# A nanobody against the strands of Ycf40

The surface that this nanobody covered on Ycf40, a bacterial protein, was built from β-strands and their adjoining loops. It combined nonpolar valines and isoleucines with several charged side chains, and ran out into a glycine-rich tail.

Target sequence: MVETVRVNGEERTFAPGTTVSAMLAQLALEPRLLVIERNGDILHRQDWEQTTVAPGDRFEIVTVVGGG

Starting nanobody: DVQLVESGGGLVQPGGSLRLSCAASGFTSSILLMGWFRQAPGKEREFIGAINTGDGTLYYAISERGRFTISRDNSKNTLYLQMNSLRPEDTAVYYCAALLRSSRGGFGPQSMDYWGQGTLVTVSS

This is the structural model for those sequences.
Amino acid sequence: MVETVRVNGEERTFAPGTTVSAMLAQLALEPRLLVIERNGDILHRQDWEQTTVAPGDRFEIVTVVGGG
Amino acid sequence: DVQLVESGGGLVQPGGSLRLSCAASGFTSSILLMGWFRQAPGKEREFIGAINTGDGTLYYAISERGRFTISRDNSKNTLYLQMNSLRPEDTAVYYCAALLRSSRGGFGPQSMDYWGQGTLVTVSS
Repeated sequence: MVETVRVNGEERTFAPGTTVSAMLAQLALEPRLLVIERNGDILHRQDWEQTTVAPGDRFEIVTVVGGG
Repeated sequence: DVQLVESGGGLVQPGGSLRLSCAASGFTSSILLMGWFRQAPGKEREFIGAINTGDGTLYYAISERGRFTISRDNSKNTLYLQMNSLRPEDTAVYYCAALLRSSRGGFGPQSMDYWGQGTLVTVSS
């Protein structure tokens, strides 16, 4: 089985047990400058290694750029 | 209450540029973020980017590849979206949105507290 989730409005599939950190790596995303929202709540960086994606999850992943 | 009014949409050729504006009025001191979304026919409303109205921090969707730039005129409570190198795939209704300081934070469409009416951008030769 695969875990079907949405990332920034697009369906993506991941193997069962994929952590948020592993998802970022599979998407080729550098985690240093990202903010992640999961199902309407900010997912704090310290939780990315322990949080697994689940069927129906909605992620909004954004890049932070300094203030102007 | 907060009111948001978009403008600047229209027809543009591929490779062209367009600048969208969003004027905010009403209780604007309550706003934490102002941002841009778009919705192409048959698709979900998609986050483009946002700005924190206090410190100016910019946020862009990971899919954004630098063709779009968000800026804000603090003196006029106006948010801008500069779109360059436009492609037919950019055809959509573009929406301005605001997130209140009192809200649970987020960048998805379900997180936003106020929406503008939308402005249509058509990219076609």

All structures and outcomes here were computed from models of the interface, not measured. Numbering runs sequentially along each chain, not by an antibody scheme, and residues belong to the nanobody unless marked as the target's.

In the starting model, Leu58, Tyr60 and Ile62 formed backbone hydrogen bonds with target Val65, Thr63 and Ile61, respectively. Phe47, Tyr59 and Phe107 gathered around target Val62, while CDR3 also reached target Glu37 and Asp41. Each new design was compared with the working design, the best one up to that point.

## CDR3 around target Glu37

Gln110Lys was predicted to leave binding about the same. Neither side chain held a lasting contact from this CDR3 position, so the added charge apparently found no partner.

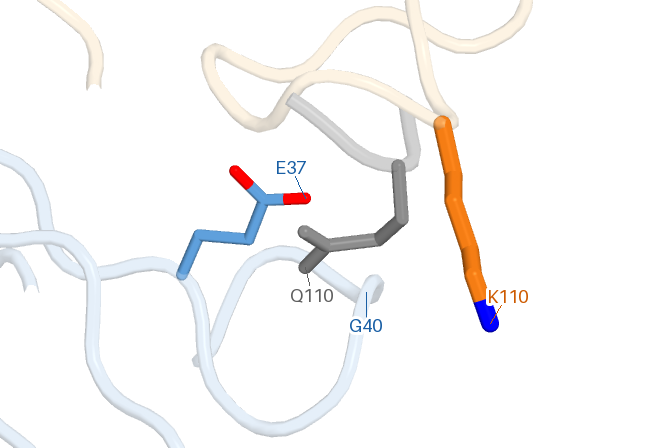
Gln110Lys is shown with the old side chain in gray, the new one in orange, and target Glu37 and Gly40 in blue. Throughout, dashed lines are the polar contacts of just the one model drawn; the description keeps to bonds found in a majority of the models.

Gly105Leu was predicted to weaken binding greatly. The CDR3 glycine had only grazed target Gly40, and with leucine the nanobody could not be placed reliably. So small an original contact did not explain the loss.

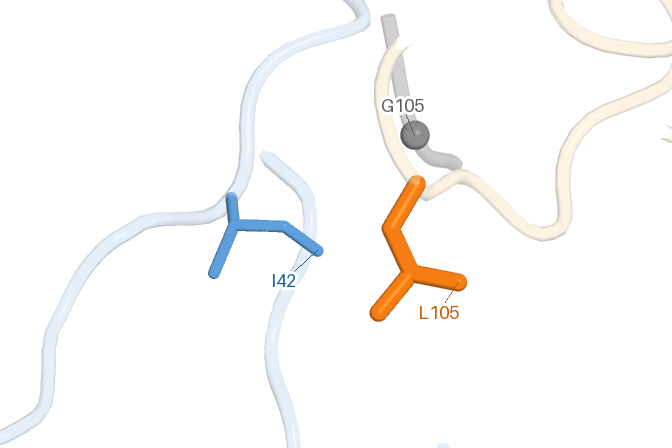
Gly105Leu is overlaid on the earlier pose beside target Ile42.

With Gly108Ser, binding was predicted to strengthen, and this became the working design. Serine kept glycine's backbone hydrogen bond to target Glu37, bonded to that glutamate through its side chain too, and rested against target Glu60. A small hydroxyl donor suits a carboxylate, which probably accounted for the gain.

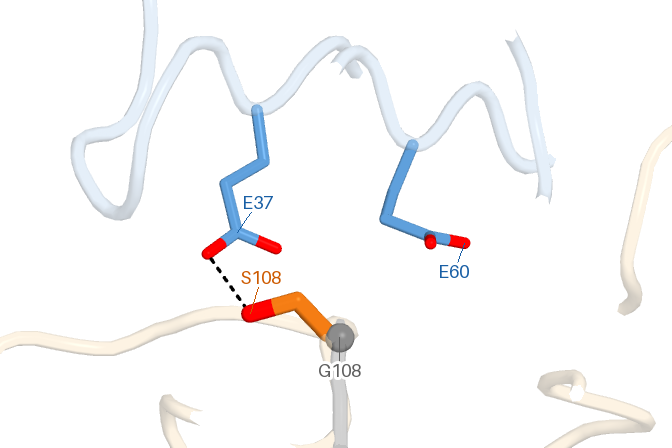
Gly108Ser appears with target Glu37 and Glu60.

## The margins of CDR2 and CDR3

Leu100Pro + Gln110Lys made no appreciable difference to predicted binding and was not kept. Neither CDR3 position engaged the target before or after. Nearby, the Gly106 backbone bonded to target Glu37 and Phe107 met target Ile42 and Glu60, while Ser108 left the latter.

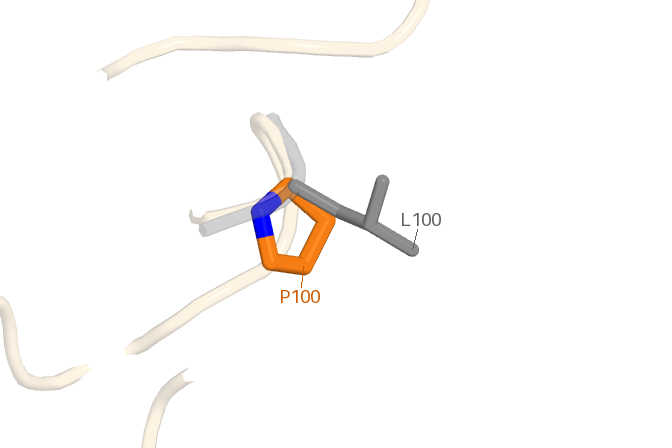
Leu100Pro is shown with no target residue close enough to draw.

Predicted binding also held level with Gly54Asp. In CDR2, neither glycine nor aspartate made a persistent contact, which probably explained why the charge was tolerated.

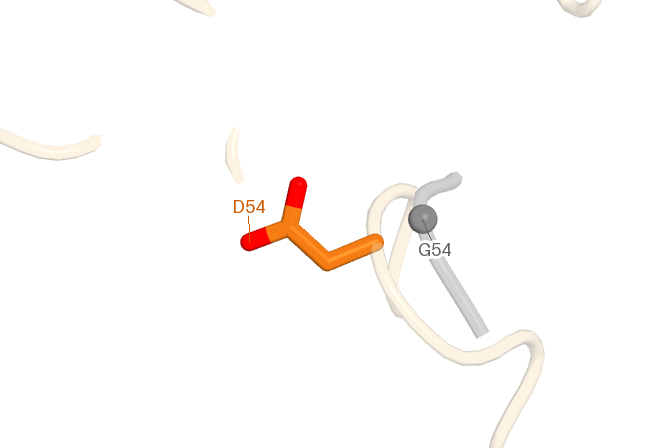
Gly54Asp is shown without any nearby target residue.

Gly56Asn + Pro109Lys was predicted to weaken binding sharply. Gly56 had brushed target Gly67 and Gly68, and Pro109 had skimmed target Glu60, but the new design had no dependable bound arrangement. Glycine and proline both shape loops, so either replacement might have disturbed the backbone.

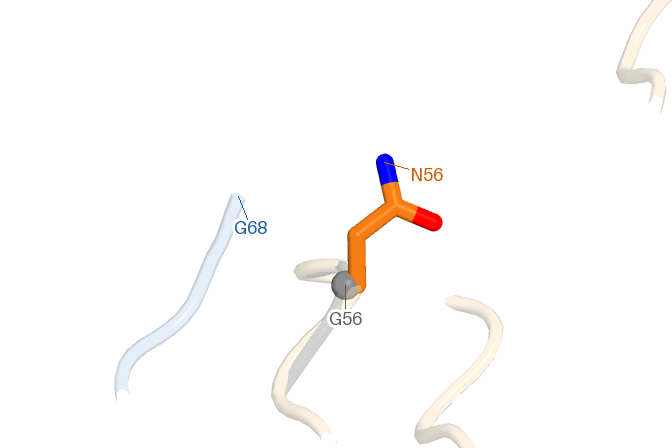
Gly56Asn is superimposed on the earlier pose near target Gly68.

For Arg104His, the prediction was essentially unchanged binding. Arginine's salt bridge from CDR3 to target Asp41 disappeared, and histidine supplied nothing in its place, suggesting that this ion pair contributed little.

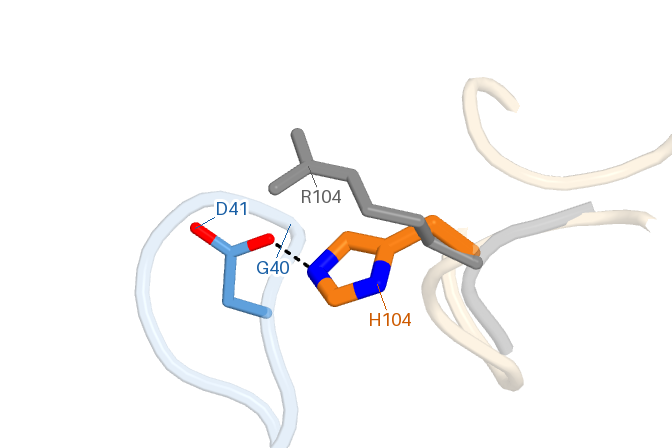
Arg104His appears beside target Gly40 and Asp41.

## CDR3 and the nonpolar patch

Leu58Phe + Phe107Arg was predicted to weaken binding severely. In CDR2, Leu58 had lain against target Val65 and paired with its backbone. Phe107 had covered target Val35 and Val62, with its backbone bonded to target Glu37. No reliable complex emerged afterward. A charge would suit those valines poorly, but the two substitutions could not be judged separately.

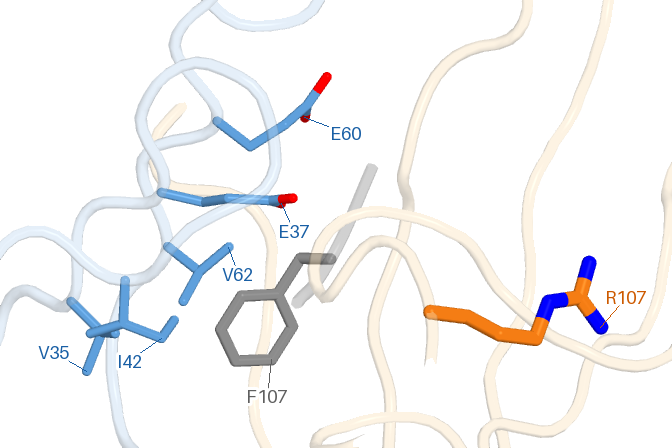
Phe107Arg is overlaid on the earlier pose among target Val35, Glu37, Ile42, Glu60 and Val62.

Phe107Leu brought a large predicted weakening too. The ring's contacts with target Val35 and Val62 gave way to an uncertain placement of the whole nanobody. Because leucine is also nonpolar, the patch seemed to need the size or flat face of phenylalanine.

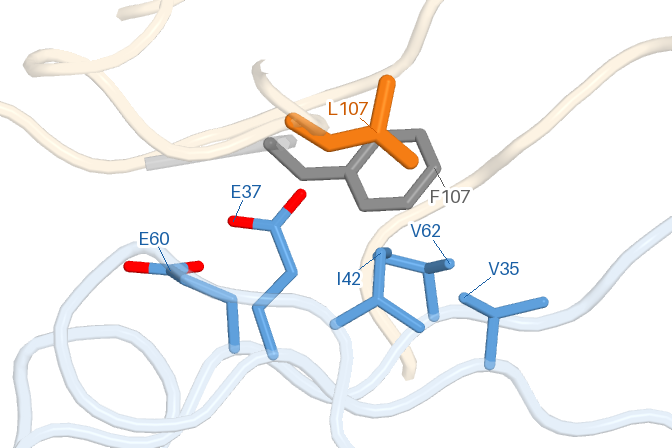
Phe107Leu is shown among target Val35, Glu37, Ile42, Glu60 and Val62.

Leu32Lys + Gly105Leu was predicted to strengthen binding, and both joined Ser108 in the working design. Position 32, in CDR1, made no lasting contact either way. Leu105 settled against target Ile42, a nonpolar partner that glycine had scarcely reached, although Glu44 lost its salt bridge to target Arg6 and Ser108 left target Glu60. Since Gly105Leu alone had been very damaging, its effect apparently depended on Ser108, Lys32 or both.

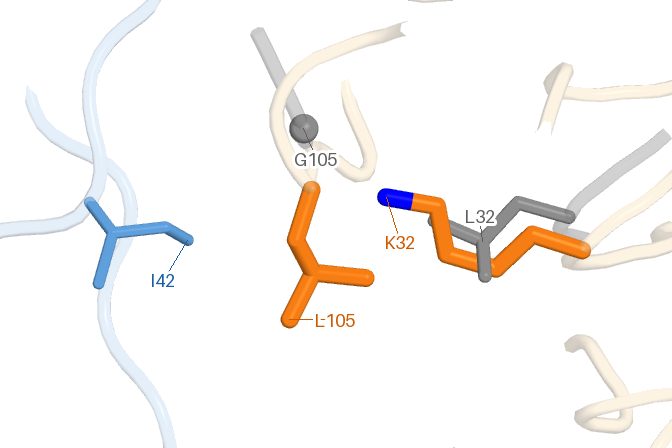
Leu32Lys + Gly105Leu is shown with target Ile42.

With Phe107Thr, binding was predicted to become far weaker, and no trustworthy docked arrangement remained. Threonine, smaller and more polar, probably could not cover target Val35 and Val62 as the ring had, in keeping with the leucine result at this position.

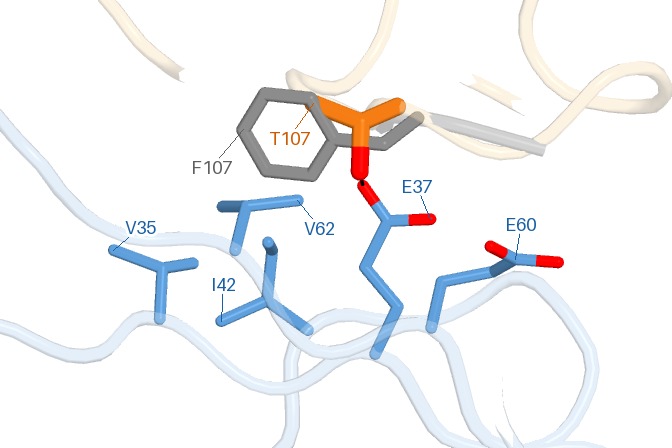
Phe107Thr appears among target Val35, Glu37, Ile42, Glu60 and Val62.

Met112Tyr was predicted to strengthen binding and was carried forward. Neither residue at this CDR3 position touched the target consistently, so the contacts left the gain unexplained.

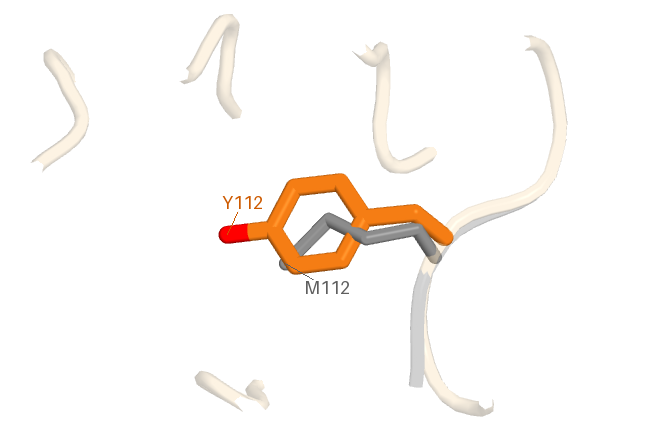
Met112Tyr is shown with no target residue within drawing range.

Leu105Gly + Ser108Gly was predicted to weaken binding greatly. Restoring both glycines removed Leu105's packing against target Ile42 and the serine hydroxyl's bond to target Glu37. That glutamate now met the Gly106 and Gly108 backbones and packed with Phe107, and Glu44 regained target Arg6, but these contacts did not compensate. Lost side chains and a looser loop may both have mattered, with each position's share unresolved.

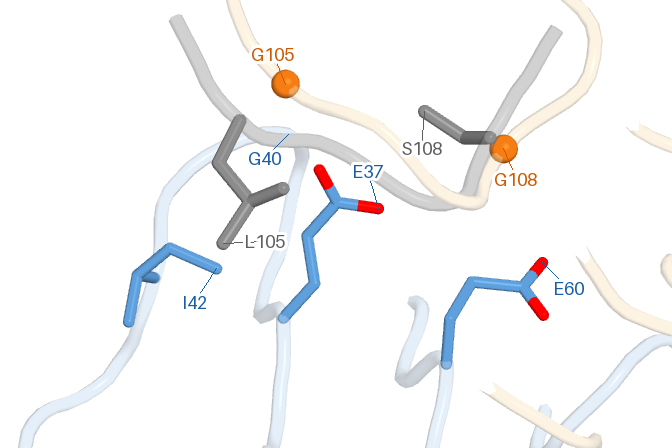
Leu105Gly + Ser108Gly appears with target Glu37, Gly40, Ile42 and Glu60.

## The target's C-terminal strand and the loops at the rim

For Tyr59Gly, the models predicted much weaker binding. The CDR2 tyrosine had lain across target Val62 and Val64, whereas glycine only skimmed that strand. Asp55 also lost its backbone bond to target Gly68, Ile62 its packing against target Val62, and Phe107 its backbone bond to target Glu37, against which it now packed. The ring therefore seemed both to cover the valines and to steady the wider interface.

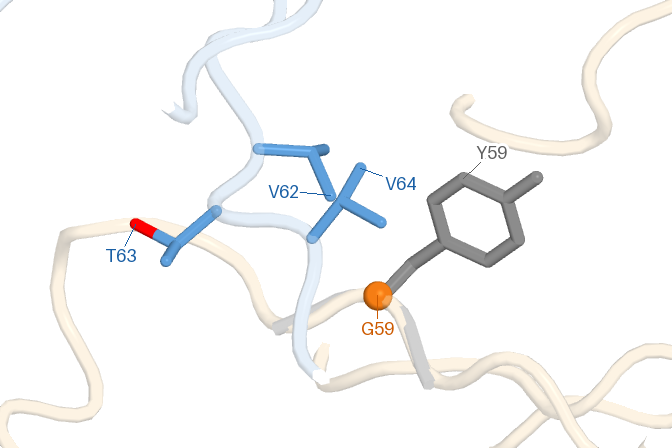
Tyr59Gly is shown against target Val62, Thr63 and Val64.

Arg104Lys + Gly106Arg left predicted binding much as it was and was not adopted. The salt bridge to target Asp41 passed from position 104 to Arg106. Where glycine had only grazed target Glu37, arginine pressed against it and target Gly40, bonding to the latter's backbone. Meanwhile Leu105 left target Ile42 and Ile62 left target Val62, so gains and losses may have cancelled.

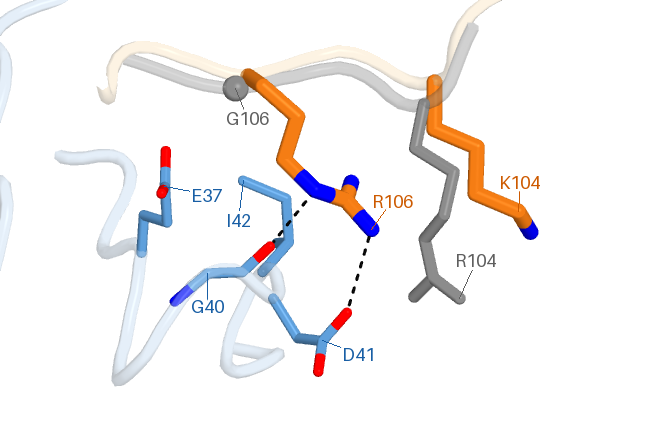
Arg104Lys + Gly106Arg appears with target Glu37, Gly40, Asp41 and Ile42.

Gly56Asn alone was predicted to have little effect on binding, so the working design stood. Asparagine made fuller contact with target Gly67, while Asp55 lost its backbone bond to target Gly68. This pointed to Pro109Lys, or the combination, as the trouble in the earlier pair, although the background had since changed.

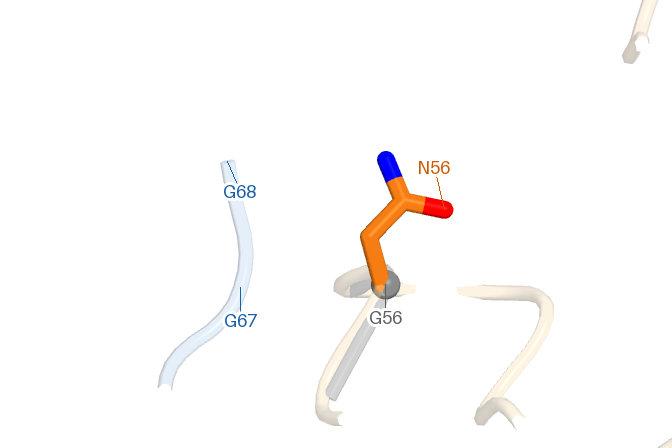
Gly56Asn is shown beside target Gly67 and Gly68.

## The interface as a whole

The best design carried Leu32Lys + Gly105Leu + Gly108Ser + Met112Tyr. Its interface was modelled with confidence, and it was predicted to bind far more strongly than the starting nanobody.

Final sequence: DVQLVESGGGLVQPGGSLRLSCAASGFTSSIKLMGWFRQAPGKEREFIGAINTGDGTLYYAISERGRFTISRDNSKNTLYLQMNSLRPEDTAVYYCAALLRSSRLGFSPQSYDYWGQGTLVTVSS

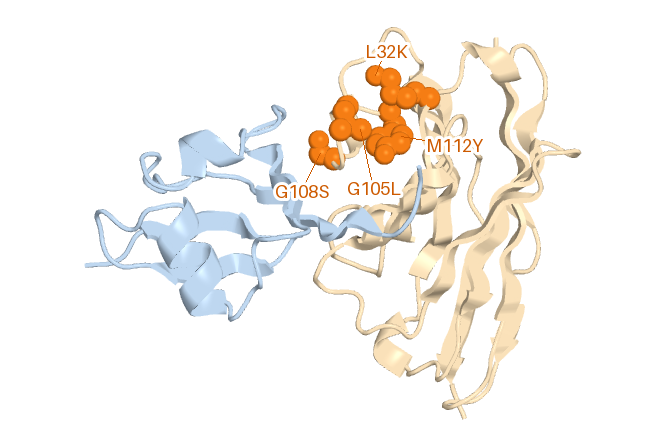
The whole complex shows the target in pale blue and the nanobody in pale orange, with the substituted side chains as orange spheres.

The predictions favored a binder that paired Leu58, Tyr60 and Ile62 with the backbone of the target's C-terminal strand and covered its valines with aromatic rings: Tyr59 over target Val62 and Val64, and Phe107 over target Val35 and Val62. They also favored a small hydrogen-bond donor at 108 for target Glu37. With that serine present, nonpolar Leu105 beside target Ile42 was preferred together with Lys32, and Tyr112 helped without steady contact.

Changes of charge at 54, 104 and 110 offered no predicted advantage. The changes to avoid were shrinking the ring at 59 or 107, returning both 105 and 108 to glycine, introducing Leu105 on its own and, less certainly, replacing Pro109 with lysine.